Engineer: The target is a CdiI immunity protein domain-containing protein from Paraburkholderia: MKNQSTYPELGHFFRAYLNQDYDLSGDTLAEVVECYKQGTPVDAHERVLSEIERFKGEHPDLDKAFDEAYGQDCSPDLWGHTTASLLMELKQILSE

The starting binder is a nanobody, numbered sequentially: EVQLLESGGGLVQPGGSLRLSCAASGRTESILIQAWFRQAPGKERELVSEITRRGEAFYADSVKGRFTISRDNSKNTLYLQMNSLKPEDTAVYYCNAVALEGRRPQPYWGQGTLVTVSS

Here is the predicted structure of the unmutated complex.
Amino acid sequence: MKNQSTYPELGHFFRAYLNQDYDLSGDTLAEVVECYKQGTPVDAHERVLSEIERFKGEHPDLDKAFDEAYGQDCSPDLWGHTTASLLMELKQILSE
Amino acid sequence: EVQLLESGGGLVQPGGSLRLSCAASGRTESILIQAWFRQAPGKERELVSEITRRGEAFYADSVKGRFTISRDNSKNTLYLQMNSLKPEDTAVYYCNAVALEGRRPQPYWGQGTLVTVSS
């Protein structure tokens, strides 16, 4: 089981903002991520970006690692994404 | 809207304990997740611990085994029990909640409470 403390900012992001238990119907991914960006400092955004890169680099089986770590919180297919495309889209939005 | 008020900070010797409280008011039924963050002098704000609506708790490595997050829903109050405190735990501790406003998750922050660990 993946230790959540290894990617603390990324874990908070999925549990707090992209949690599949929330009724976010009608929102785009960008609209939800903007809620995070407006309420958190830029250095937190940079930490999330760094943790996404670390996560991708440290886990050759990205789908399995994501499901083990965040599968209770976020299902990429509910956003129309694979795991890889979700992480890429998040990086794009957070970098803007 | 949600309002958060922290209390319980203070000066403590290394090895000591403190319990922080965060009283929530307003539209507390819309809260999805509650957390403690901290900001040490000259450093960035960092996540310490959080607890989901279902009661699942998460901890940063630096505090795991020493800190315990808990919640009393009847009092709308979040707690952080801090044991075996170290000088590096010195920081302003902030209560955080993310709540739904319509269909949008919005973060709310308290003003912070200072914890100083020094002999």

How does it sit?

Analyst: All structures and binding effects here are computed predictions, not measurements. The binder's framework and CDR2 meet the target helix bearing His12 and Arg15. CDR1 touches target Ala16 and Tyr22, while CDR3 covers Tyr17 and reaches an acidic stretch from Asp23 to Glu31. We compare each mutant with the template, the best design so far.

Engineer: CDR3's Pro105 rests against target Tyr17 and Val32. Does P105I push predicted affinity up or down?

Analyst: Down. Isoleucine keeps Tyr17 but trades Val32 for Leu24, and neighboring Arg103 and Arg104 lose polar contacts. Proline's rigid ring probably holds the loop in shape.

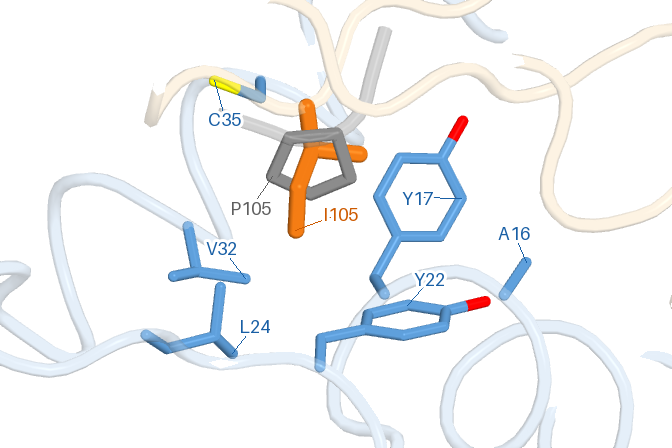
P105I near target Tyr17, Leu24 and Val32, with the old side chain gray, the new one orange and target residues blue. Only one of the repeated predictions is pictured each time, with dashes for its possible hydrogen bonds; the text follows the consensus of the predictions, so the two can differ.

Engineer: CDR2's Glu50 hydrogen-bonds to target His12 and pairs with Arg15. In CDR3, Leu100 grazes target Leu24, and Arg104 pairs with Asp27 and Glu31. I only have budget for improvements. Does E50Q+L100D+R104K qualify?

Analyst: It doesn't; predicted binding falls, and no reliable pose emerges. Neutralizing Glu50 and adding an acid near an acidic surface are both plausible causes.

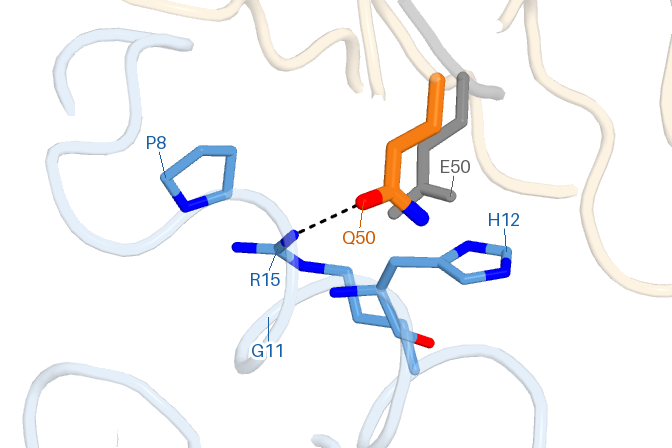
E50Q near target His12 and Arg15.

Engineer: CDR3's Arg103 forms a salt bridge with target Asp23 and a hydrogen bond with Ser25. Would R103K be a step backward?

Analyst: No, a predicted step forward, making this the template. Lysine keeps both interactions and lies closer against Asp23, so its slimmer tip may fit better.

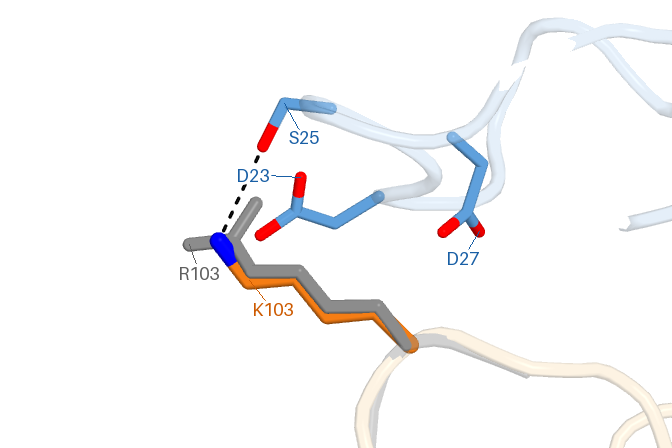
R103K near target Asp23 and Ser25.

Engineer: CDR1's Ile33 touches target Arg15 and Ala16, CDR2's Phe58 touches Gln4 and Arg15, and CDR3's Val98 touches Ala16 and Tyr17. Does I33M+F58T+V98I bind less well than the template?

Analyst: Yes, less well by prediction. Met33 and Ile98 keep the same partners, but Thr58 hardly reaches its own. Losing the aromatic ring may matter, though it isn't tested alone.

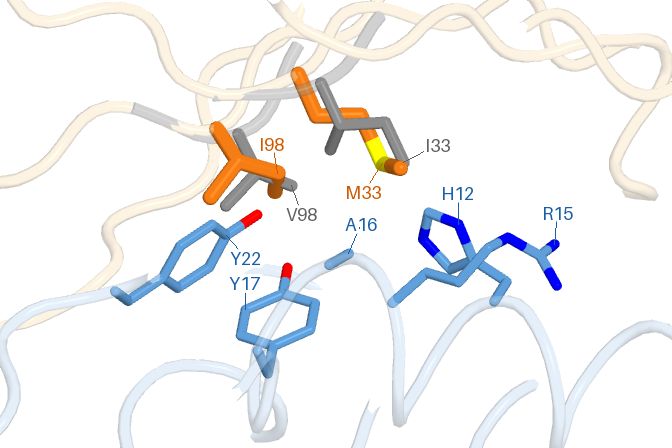
I33M and V98I near target Arg15, Ala16 and Tyr17.

Engineer: I'm deciding whether to order F58Y+R104I+P107V. It alters that ring, the arginine paired with target Asp27 and Glu31, and CDR3's Pro107, which meets target Tyr17 and Gly39. Better or worse?

Analyst: Much worse, the prediction says, with no dependable pose. Valine might crowd the close approach to Gly39, but I can't separate the substitutions.

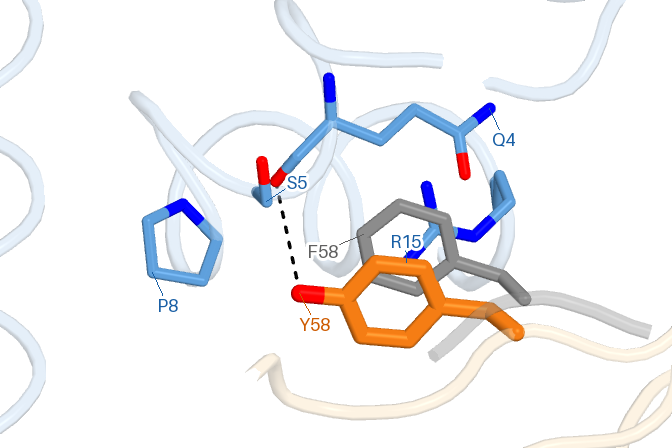
F58Y near target Gln4 and Arg15.

Engineer: In CDR3, Asn96 skims target His12, Gln106 touches Cys35, and Arg104 has its two salt bridges. Which way does N96R+R104K+Q106I push affinity?

Analyst: Sharply down, as predicted. The binder has no convincing placement, so contacts offer no explanation, even though lysine preserves the charge at 104.

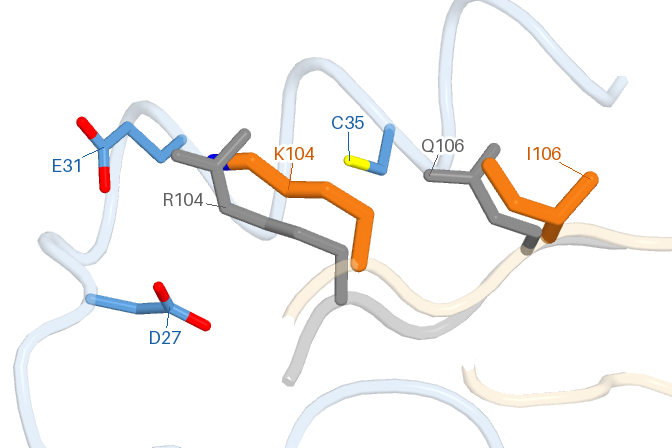
R104K and Q106I near target Asp27, Glu31 and Cys35.

Engineer: E50W+F58S+R104Y replaces both residues that meet target Arg15 from CDR2, plus the arginine facing Asp27 and Glu31. Does it earn a place in my budget?

Analyst: No, computed binding drops. Trp50 and Ser58 hydrogen-bond to the target backbone at Pro8 and Gln4, Tyr104 bonds to Asp27, and binder Glu56 takes over pairing with Arg15. But binder Ile33 and Phe37 lose contacts, perhaps displaced by the bulky tryptophan.

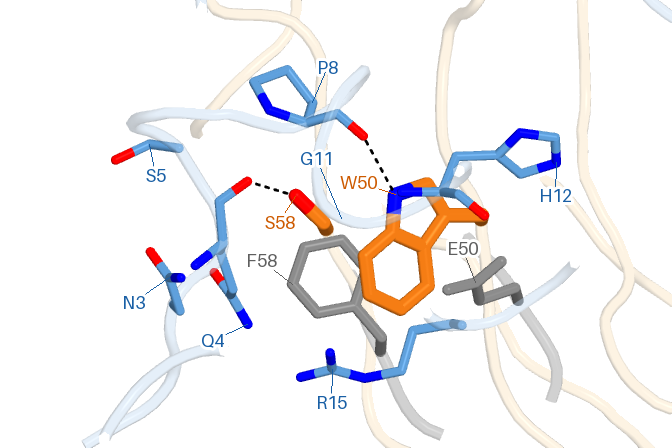
E50W and F58S near target Gln4, Pro8, His12 and Arg15.

Engineer: With Lys103 in the template, Pro105 still touches target Tyr17 and Val32. Would P105I be a step backward here?

Analyst: Yes, a large predicted one. Isoleucine again swaps Val32 for Leu24, and binder Arg104 loses both salt bridges, reinforcing the idea that proline organizes this loop.

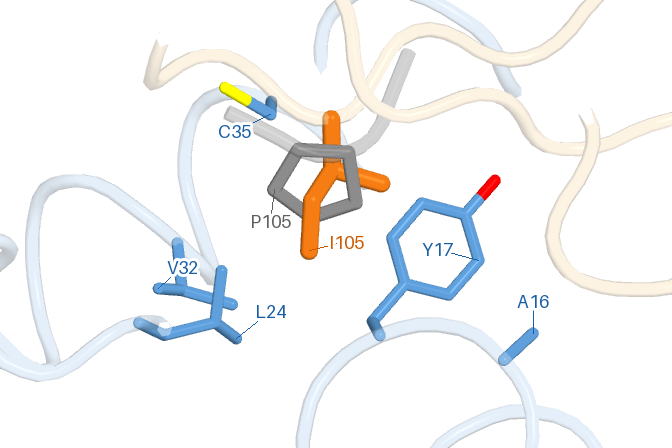
P105I near target Tyr17, Leu24 and Val32.

Engineer: CDR1's Leu32 leans on target Tyr22, Phe58 on Gln4 and Arg15, and Arg104 pairs with Asp27 and Glu31. Does L32G+F58D+R104S bind less well?

Analyst: Yes, it is expected to. Gly32 nearly loses Tyr22, Asp58 keeps only Gln4, and Ser104 hydrogen-bonds to Asp27 and touches Cys35. Binder Lys103 also releases Ser25. Three smaller side chains probably bury too little surface.

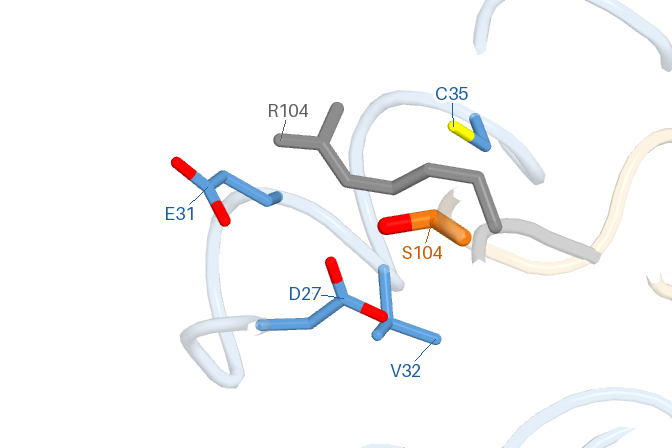
R104S near target Asp27, Glu31 and Cys35.

Engineer: What about ordering P107L alone, changing the proline against target Tyr17 and Gly39? Is it better or worse?

Analyst: Far worse in the prediction, with no trustworthy pose. This single substitution suggests either limited room beside Gly39 or a need for proline's stiffness.

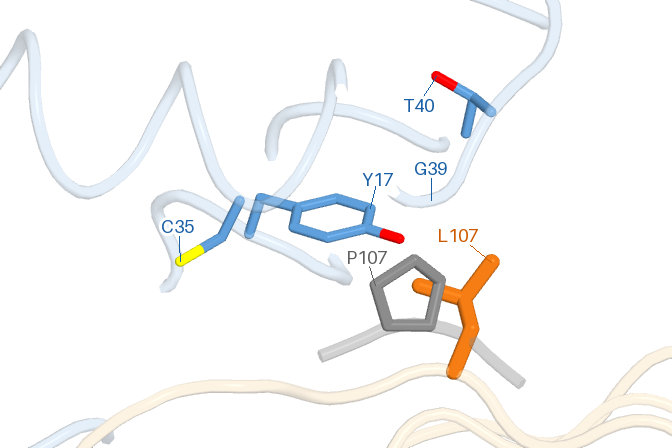
P107L near target Tyr17 and Gly39.

Engineer: Ile33 meets target Arg15 and Ala16, Glu50 holds His12 and Arg15, and Pro105 meets Tyr17 and Val32. Does I33L+E50I+P105D send affinity up or down?

Analyst: Predicted affinity falls steeply, and the placement is uncertain. Removing Arg15's charged partner and putting an acid against a hydrophobic patch could each hurt.

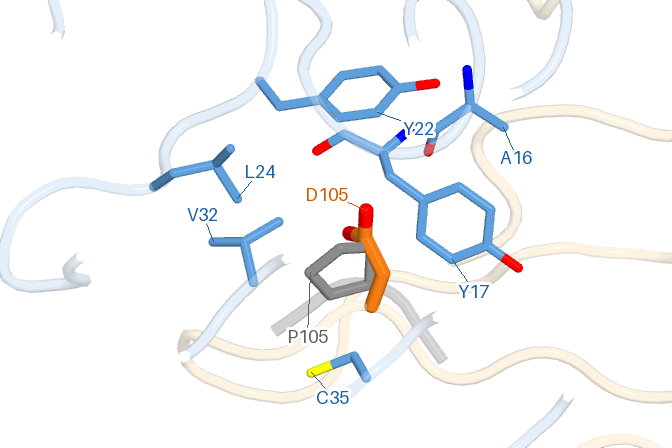
P105D, overlaid on the template's pose, near target Tyr17 and Val32.

Engineer: I33V+R104L+P107A trims the residue on target Arg15 and Ala16, removes the charge facing Asp27 and Glu31, and replaces the proline by Tyr17 and Gly39. Does it qualify as an improvement?

Analyst: It does; predicted binding rises, and it becomes the template. Val33 keeps Ala16, Ala107 keeps Gly39, and Leu104 lies along Asp27, Glu31 and Cys35, which binder Pro105 now also touches. No substitution gets individual credit, but Arg104's salt bridges are dispensable here, and size seems to matter more than stiffness at 107.

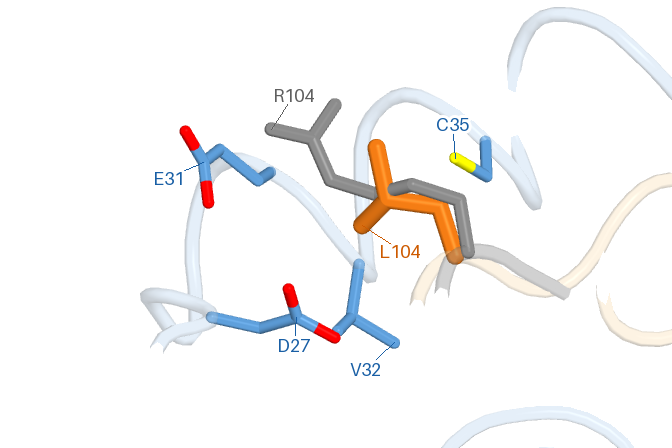
R104L near target Asp27, Glu31 and Cys35.

Engineer: Leu100 only brushes target Tyr22 and Leu24. Would L100I set us back?

Analyst: No, it's predicted to be more like standing still, so the template stays. Isoleucine settles against Tyr22, but these similar hydrophobic residues seem interchangeable at this edge.

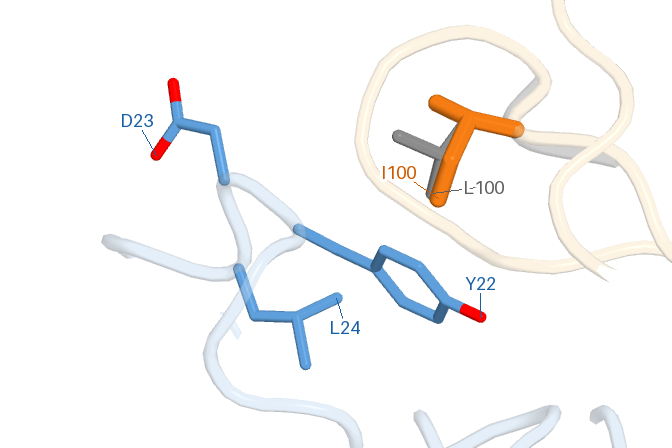
L100I near target Tyr22 and Leu24.

Engineer: Val33 touches target Ala16, Leu100 brushes Tyr22 and Leu24, and Gln106 now just grazes Cys35. Does V33T+L100I+Q106I bind less well than the template?

Analyst: No, it's predicted to bind better and becomes the template. Thr33 reaches Arg15 as well as Ala16, while both isoleucines make only glancing contact. Since L100I alone is neutral, the gain may come from threonine's compact polar side chain beside Arg15, or from Ile106 influencing the loop.

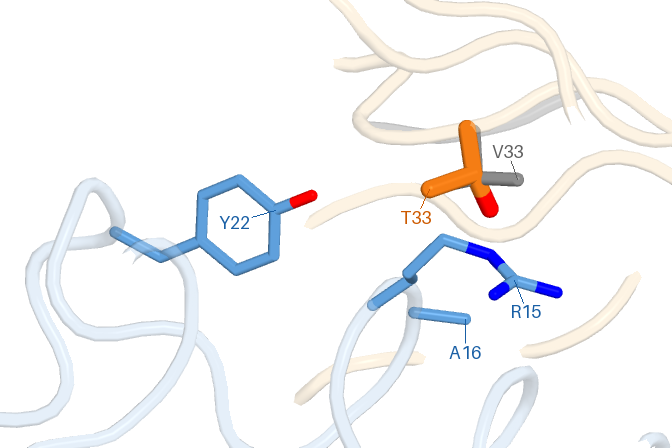
V33T near target Arg15 and Ala16.

Engineer: Thr33 sits by target Arg15 and Ala16, Glu50 holds His12 and Arg15, and CDR2's Arg54 pairs with Asp21. Before I order T33H+E50T+R54L, is it better or worse?

Analyst: Much worse, computationally. His33 keeps both neighbors, but Thr50 offers just a hydrogen bond to Arg15, and Leu54 makes no stable contact. The two lost salt bridges are the likely cost.

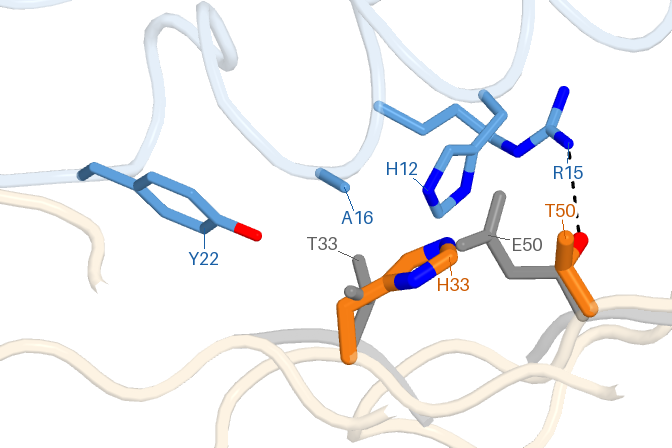
T33H and E50T near target His12, Arg15 and Ala16.

Engineer: Glu50 pairs with target Arg15, Ile100 skims Asp23 and Leu24, and Lys103 holds Asp23 and Ser25. Where does E50R+I100K+K103A take affinity?

Analyst: Far down, by prediction, leaving no credible pose. Arg50 would face a like charge in Arg15, and Ala103 cannot form lysine's polar contacts.

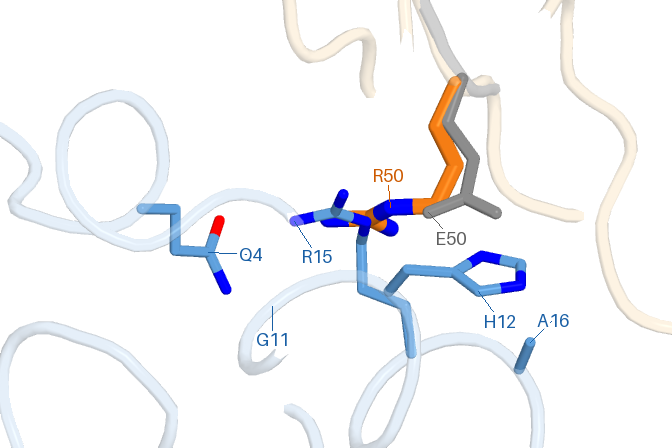
E50R, overlaid on the template's pose, near target His12 and Arg15.

Engineer: Leu32 touches target Tyr22, Thr33 touches Arg15 and Ala16, and Ile100 lightly meets Asp23 and Leu24. Is L32V+T33L+I100W worth my budget?

Analyst: No, predicted binding declines. Val32 and Leu33 keep their partners, while Trp100 hydrogen-bonds to Ala16's backbone and contacts Tyr17, Tyr22 and Leu24. Binder Lys64 loses a hydrogen bond to target Ser5, but the contacts don't clearly explain the drop.

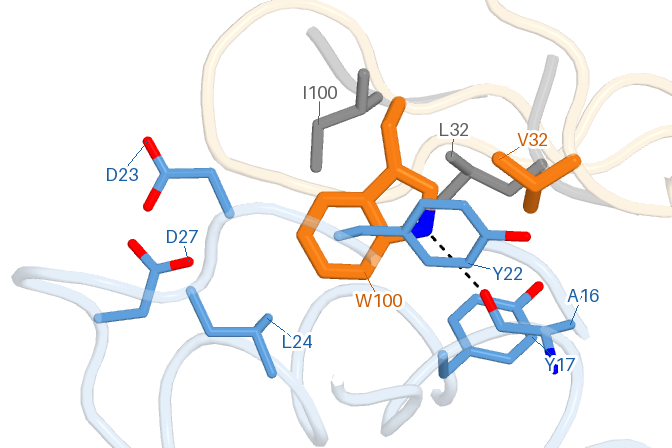
I100W and L32V near target Ala16, Tyr17, Tyr22 and Leu24.

Engineer: Which design comes out best overall?

Analyst: The one carrying I33T+L100I+R103K+R104L+Q106I+P107A, with a confidently modelled interface and far better predicted binding than the start: EVQLLESGGGLVQPGGSLRLSCAASGRTESILTQAWFRQAPGKERELVSEITRRGEAFYADSVKGRFTISRDNSKNTLYLQMNSLKPEDTAVYYCNAVAIEGKLPIAYWGQGTLVTVSS

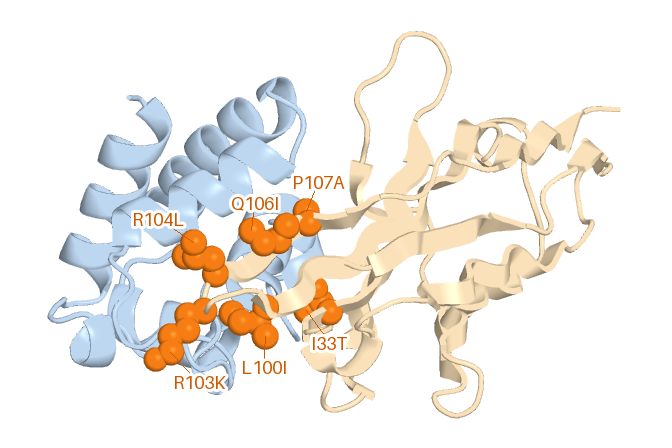
The whole final complex, with the target pale blue, the binder pale orange and side chains differing from the start as orange spheres.

Engineer: So what does this target want from a binder?

Analyst: The predictions favor complementary charges: binder Glu50 against target His12 and Arg15, Arg54 against Asp21, and Lys103 against Asp23 and Ser25. They favor hydrophobic cover from binder Leu32 on Tyr22, Phe58 on Gln4 and Arg15, Val98 on Ala16 and Tyr17, and Pro105 on Tyr17. The unchanged framework contributes too, including binder Phe37 on His12 and Glu44 paired with Arg47.

Small residues appear to suit binder positions 33 and 107, and leucine works at 104 beside target Cys35, though those improvements come in combinations. The clearest things to avoid are isoleucine at 105 and leucine at 107. Every mutant replacing Glu50 or Phe58 also fares worse, always alongside other substitutions, and extra contacts from a large aromatic residue don't guarantee better predicted binding.